The target was a 3-hydroxyacyl-ACP dehydratase from Mesonia: MKTLLTKSQVENLLPQKGPFAMVDGLVELNREAFSTLTIKEDNLLVNKNHFSEAGLLEFMAQSIAVSSSFMEEAQNEAKVGFIGAIKKAEIVALPNVTTQIFGKVEKQYEAIGIQLAKVEVFNSSKELLAWAEIKTVLSS

The starting design was a 65-residue minibinder: RPNLYALVIQIYKRLLEYLKSIGADPKVIRQFEQVIKNLEEEEKYNDGSSIDLAPYPEVLEKALQ

The predicted pose of the binder on its target:
């Protein structure tokens, strides 16, 4: 597993800072890129030792922005992916605090200010936790 | 199957709490409160299987800066 973006590099790409940052890295495994998050107790979207459904959605949205910026080799701040629309979603299981989750992004469409992608979320055992088809809104 | 309006409203309410805690611009806070209120109203007329937020991108950007 190879590091593609460190936590500091992801922080430079995303406007969500501090406890609202829901992606802490980008890694390569088997020539595929995955966003990462180690779920901490102080994460704003953790409830009673579990990352919430809302947390998983925000992780998926931020994963789209990070993946898109990396794939386009952007040198500057990425335009931010706020959730603009969710066409479909499914939550299978909620991960616990201390676990690491991985997001796989498949970009489906891109236009000025908007990206549509499918994101799948896995734990370290490659079990599917959630997926969604998300349109993110890019900042000006 | 989650209610997507409820989840997005939850995300935005937690973000609003954070912005208030760091002393964000009161004008930005009021704008973001209005976004949440609009979403709560829209939730009443939607089954929550999808959500469209396209009208709000500038408010969200300002709220995070």
């Amino acid at each position: 597993m190879k590091t593609l973006l460190t936590k500091s590099q992801v922080e430079n790409l995303l406007p969500q800072k501090g406890p609202f940052a829901m992606v802490d890295g980008l890694v390569e495994l088997n020539r595929e890129a995955f966003s990462t998050l180690t779920i901490k107790e102080d994460n704003l979207l953790v409830n009673k030792n579990h990352f919430s459904e809302a947390g998983l959605l925000e992780f998926m949205a931020q994963s789209i922005a990070v993946s898109s910026s990396f794939m386009e080799e952007a040198q500057n701040e990425a335009k931010v992916g706020f959730i603009g629309a969710i066409k479909k979603a499914e939550i299978v299981a909620l991960p616990n605090v201390t676990t690491q989750i991985f997001g796989k992004v498949e970009k489906q469409y891109e236009a000025i200010g908007i990206q549509l992608a499918k994101v799948e979320v896995f734990n370290s055992s490659k079990e599917l936790l959630a997926w969604a088809e998300i349109k993110t809104v890019l900042s000006s | 199957r989650p209610n997507l309006y409820a989840l997005v409203i939850q995300i935005y309410k937690r973000l609003l709490e954070y912005l208030k805690s760091i002393g964000a611009d009161p004008k930005v806070i009021r704008q973001f409160e209005q976004v949440i209120k609009n979403l709560e109203e829209e939730e009443k007329y939607n089954d929550g299987s999808s959500i469209d937020l396209a009208p709000y991108p500038e408010v969200l950007e300002k709220a995070l800066q």

The site combined an exposed strand, target residues Gly81 to Ile91, with a helical surface bearing Glu53, Ala54, Leu57 and Glu58, and loops presenting Pro19, Phe20, Leu44 and Leu45. The binder's first helix lay across the helical surface and loops, its Ile51 and Leu53 formed backbone hydrogen bonds with the strand, and its third helix covered target Phe82. All structures and binding outcomes here were predicted by a model, not measured.

Each mutant was made from, and compared with, the best design so far, called the incumbent. Only improvements were carried forward.

## Mutant 1: D52S

The loop mutation D52S was predicted to be neutral. Aspartate and serine alike only grazed target Gly84 and Ala85, suggesting that this side chain contributed little.

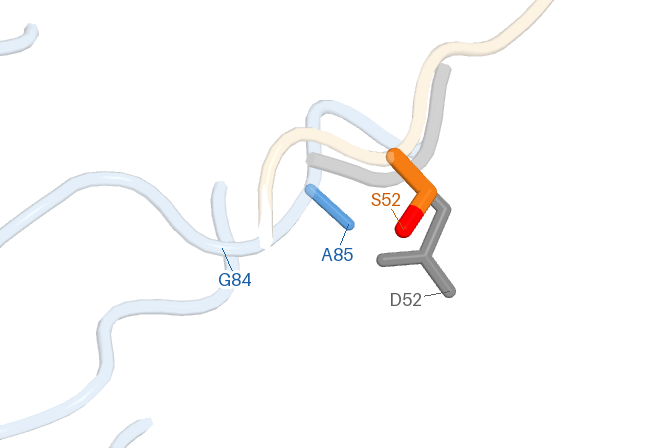
D52S beside target Gly84 and Ala85, with the old side chain gray, the new one orange and target residues blue. Dashes in these pictures mark polar contacts in a single prediction; the description keeps to bonds found in a majority of the models.

## Mutant 2: P2Y

P2Y, in the N-terminal loop, left the score about level. Proline had rested on target Ala89, while tyrosine packed on Ala89 and Glu90 and hydrogen-bonded to their backbones. The added contacts brought no evident advantage.

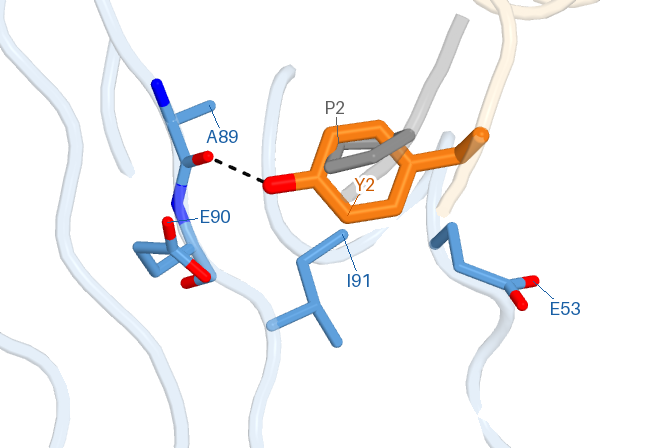
P2Y with target Glu53, Ala89, Glu90 and Ile91.

## Mutant 3: I11L

I11L, in the first helix, was superior by the score and became the incumbent. Leucine kept isoleucine's contacts with target Ala54 and Glu58 and also reached Phe20 and Leu45. Moving the branch point away from the backbone probably suited this largely hydrophobic patch.

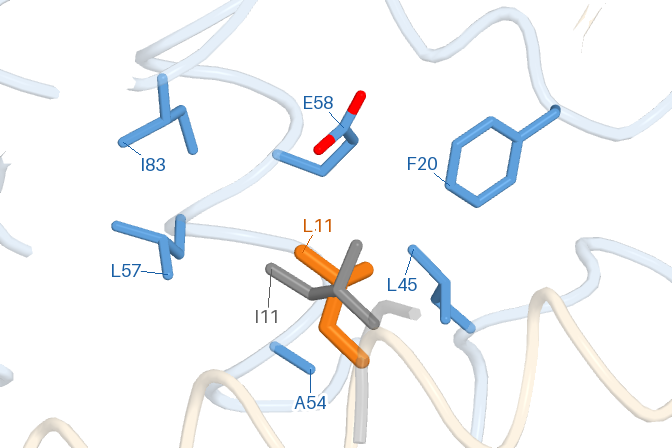
I11L among target Phe20, Leu45, Ala54 and Glu58.

## Mutant 4: R1Y and I51L

Together, the loop mutations R1Y and I51L had a negative predicted effect. Tyrosine packed on target Glu90, which arginine had only brushed, and leucine preserved the packing and backbone bond with target Ile86. Binder Leu7 lost touch with target Ala54. Neither mutation could be blamed individually.

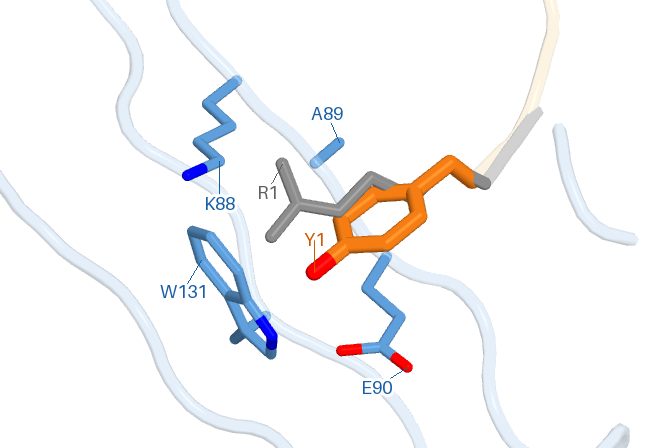
R1Y near target Lys88, Ala89, Glu90 and Trp131.

## Mutant 5: R14K

With R14K in the first helix, the design was about as likely to bind, by the model. Arginine had packed on target Leu44 and Leu45 and hydrogen-bonded to the Leu44 backbone. Lysine retained only the Leu45 contact, so that bond appeared dispensable.

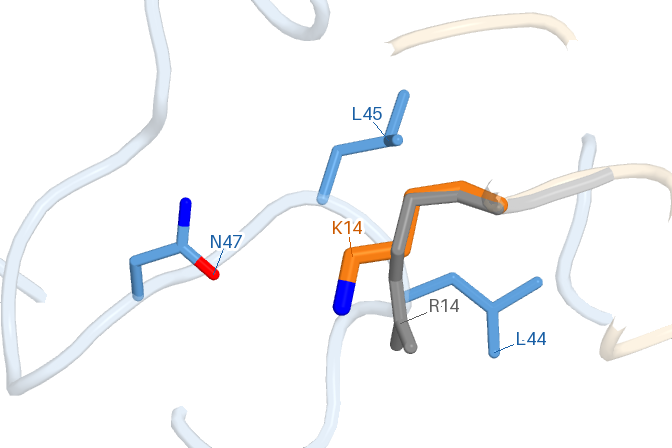
R14K with target Leu44, Leu45 and Asn47.

## Mutant 6: S49N

The predicted effect of S49N was negligible. Both small polar residues sat in a loop at the fringe of the interface, scarcely reaching target Lys87 and Lys88.

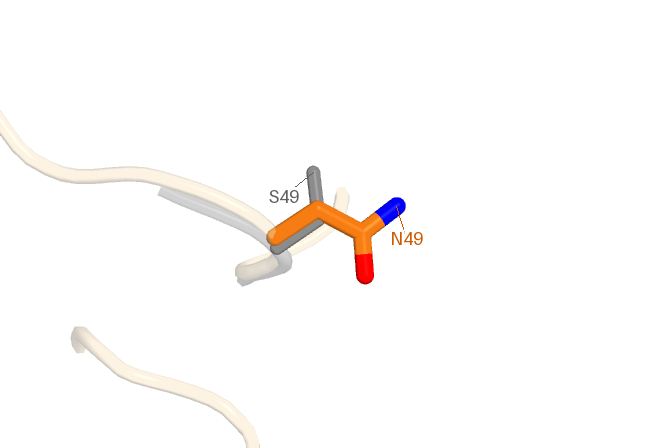
S49N, with no target residue near enough to be drawn.

## Mutant 7: L7V

L7V, in the first helix, was predicted to be beneficial and was retained. Like leucine, valine lay against target Glu53, Ala54 and Leu57, while binder Arg14 gained a hydrogen bond to target Asn47. The shorter side chain may have let the helix settle more comfortably.

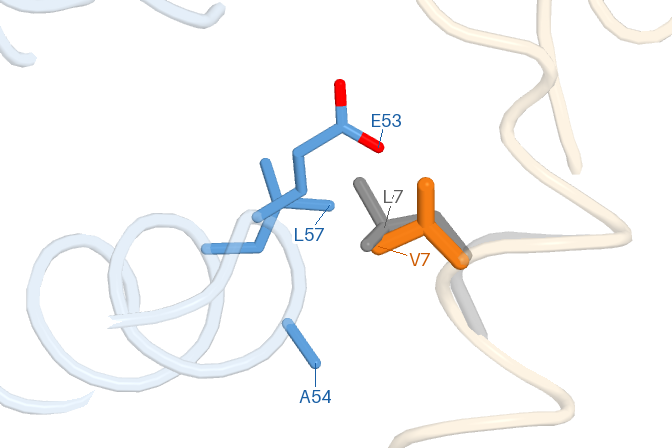
L7V against target Glu53, Ala54 and Leu57.

## Mutant 8: E61R

A charge reversal in the third helix, E61R, was neutral in the prediction. Arginine maintained the packing on target Phe82 and Ser139 but lacked glutamate's hydrogen bond to the Ser140 backbone, and binder Arg14 lost its bond to target Asn47. Neither the charge nor these bonds seemed decisive.

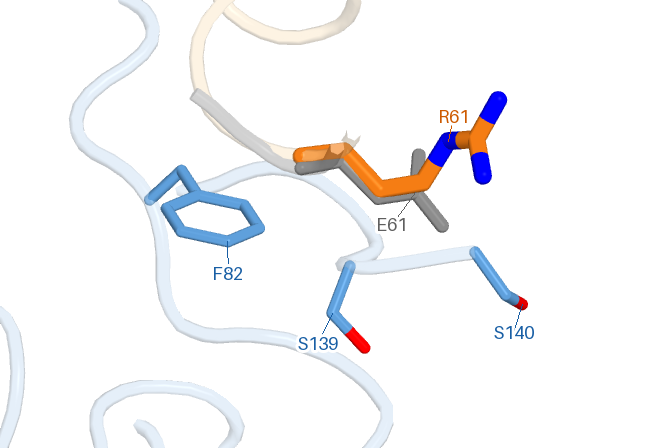
E61R beside target Phe82, Ser139 and Ser140.

## Mutant 9: L11K

L11K, in the first helix, made the design less likely to bind, by the model. Lysine still touched target Ala54 and Glu58 and formed a salt bridge with the latter, but gave up Leu45. Binder Glu61 also lost its bond to target Ser140. The ion pair probably could not repay the cost of stripping water from a charge in hydrophobic surroundings.

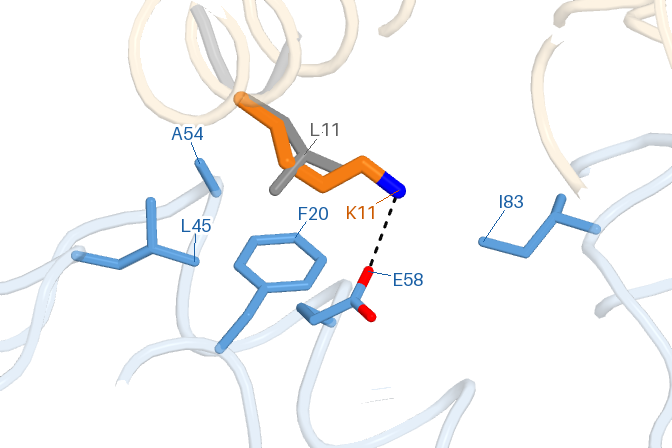
L11K among target Phe20, Leu45, Ala54 and Glu58.

## Mutant 10: R1G

At the N-terminus, R1G had a positive predicted effect and joined the incumbent. In the preceding incumbent's structure, arginine had formed a salt bridge with target Glu90 while lying close to the like charge of Lys88. Glycine hardly met the target. Relief of that repulsion may have outweighed the lost bridge.

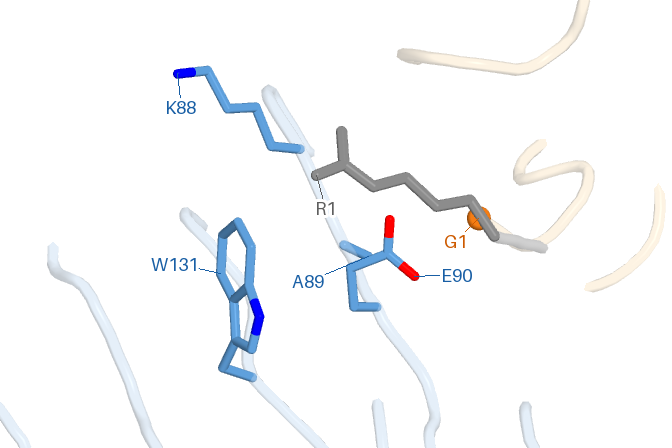
R1G near target Lys88, Ala89, Glu90 and Trp131.

## Mutant 11: Y18M

Y18M, in the first helix, was neither superior nor inferior by the score. Methionine reproduced tyrosine's packing on target Pro19 and Leu44 and added Phe20. A flexible nonpolar chain apparently served as well as a ring.

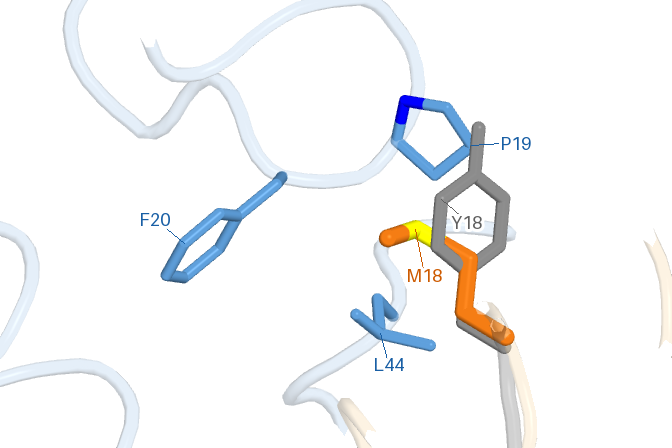
Y18M with target Pro19, Phe20 and Leu44.

## Mutant 12: I51F

The model predicted the loop mutation I51F to be deleterious. Phenylalanine kept the packing and backbone bond with target Ile86 and extended to Ile83 and Ala85. However, binder Pro2 parted from target Ala89, and binder Pro57 from target Val137. Accommodating the ring may have disturbed the fit elsewhere.

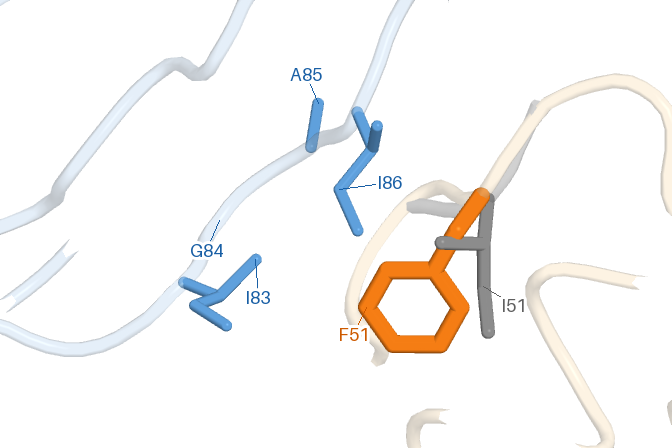
I51F along target Ile83, Gly84, Ala85 and Ile86.

## Mutant 13: L15K

L15K, in the first helix, made little difference to predicted binding. Lysine leaned on target Phe20 as leucine had, presumably through its methylene groups. Contacts elsewhere shifted both ways: binder Ala54 gained a backbone bond with target Gly84, for example, while binder Val7 left target Ala54.

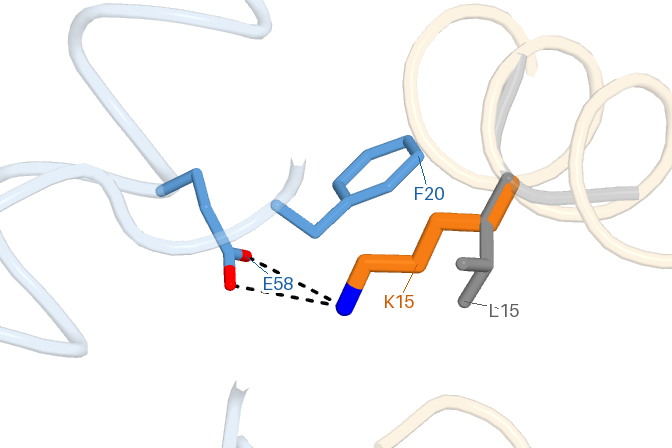
L15K beside target Phe20 and Glu58.

## Mutant 14: L64A

L64A, in the third helix, was inferior by the score. Leucine had packed against target Gln16, Phe20 and Phe82, whereas alanine merely skimmed Val80. A methyl group was probably too small to cover this aromatic surface.

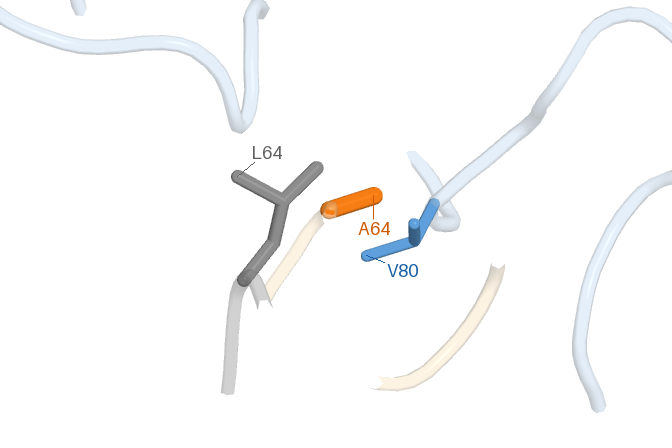
L64A near target Val80, with the old binder laid onto the new pose.

## Mutant 15: R14F and L53N

Combining R14F in the first helix with L53N in the loop was predicted to be strongly deleterious. Phenylalanine kept the contact with target Leu45 but lost the packing and hydrogen bond at Leu44. Asparagine gave up leucine's packing on target Ile83 and Gly84, and the backbone bond with Gly84 passed to binder Ala54. Binder Ile51 also ceased to pack on target Ile86. Since R14K had shed the same Leu44 contacts harmlessly, disrupted strand packing was a plausible cause, although neither mutation was tested alone.

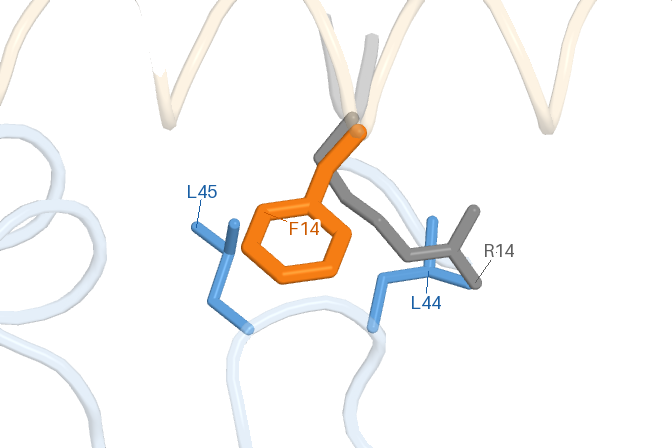
R14F with target Leu44 and Leu45.

## Mutant 16: L4W and I51P

For L4W in the first helix with I51P in the loop, the predicted effect was negative. Tryptophan extended leucine's contact with target Ile86 to Leu57, Ala89 and Ile91. Proline, which has no amide hydrogen, lost the backbone bond and packing with Ile86, and binder Ser50 engaged that residue instead. Disturbed strand pairing could explain the result, but so could the bulk of tryptophan.

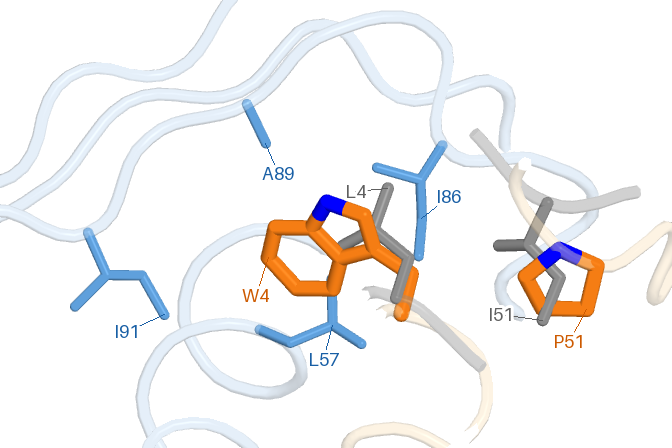
L4W and I51P with target Leu57, Ile86, Ala89 and Ile91.

## Mutant 17: P57E and L64Y

P57E and L64Y, both in the third helix, made binding more likely by the model, and both were kept. Proline had touched target Val137, whereas glutamate packed on Phe82. Tyrosine preserved leucine's contacts with target Gln16 and Phe82, lost Phe20, and hydrogen-bonded to Glu58. A ring with a polar tip plausibly suited this mixed surface, though the credit belonged to the pair.

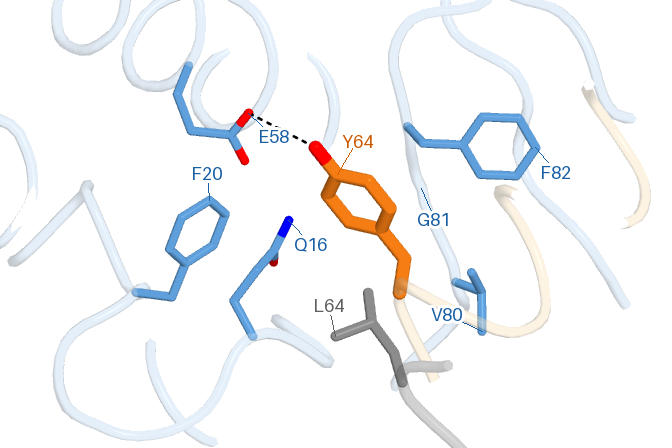
L64Y among target Gln16, Phe20, Glu58 and Phe82, with the old binder laid onto the new pose.

## The resulting design

The best design overall carried R1G, L7V, I11L, P57E and L64Y: GPNLYAVVIQLYKRLLEYLKSIGADPKVIRQFEQVIKNLEEEEKYNDGSSIDLAPYEEVLEKAYQ

It was far superior to the start by the score, and its interface was predicted with confidence.

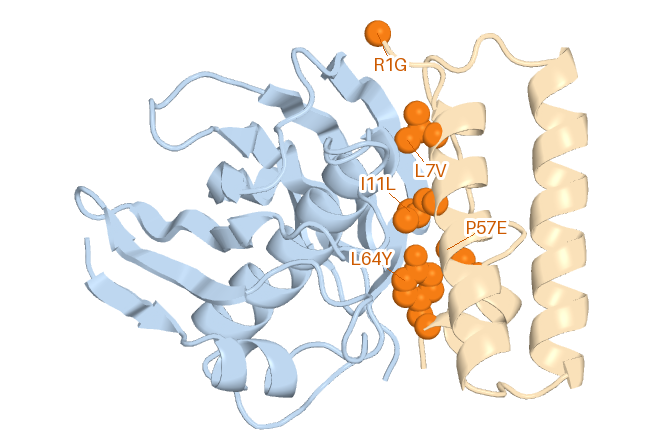
The final complex, with the target pale blue, the binder pale orange and side chains that differ from the start as orange spheres.

## What the target asked of a binder

The predictions favored well-fitted nonpolar packing around a backbone pairing with the target strand. In the binder's first helix, that meant a compact valine at position 7 and leucine at 11, reaching target Phe20 and Leu45. In the loop, they favored keeping Ile51 and Leu53, paired with target Ile86 and Gly84, although Leu53 was changed only in combination. Binder position 64 called for a large side chain over target Phe82, with tyrosine, accompanied by binder Glu57, faring best. Glycine was preferred to arginine at position 1, while positions 2, 14, 15, 18, 49, 52 and 61 each tolerated a substitution without gain.

The predictions argued against lysine at binder position 11, phenylalanine at 51 and alanine at 64. Less certainly, they disfavored leucine or proline at 51 and asparagine at 53. An added salt bridge or hydrogen bond did not by itself improve predicted binding, and the size and polarity of the central side chains appeared to matter more.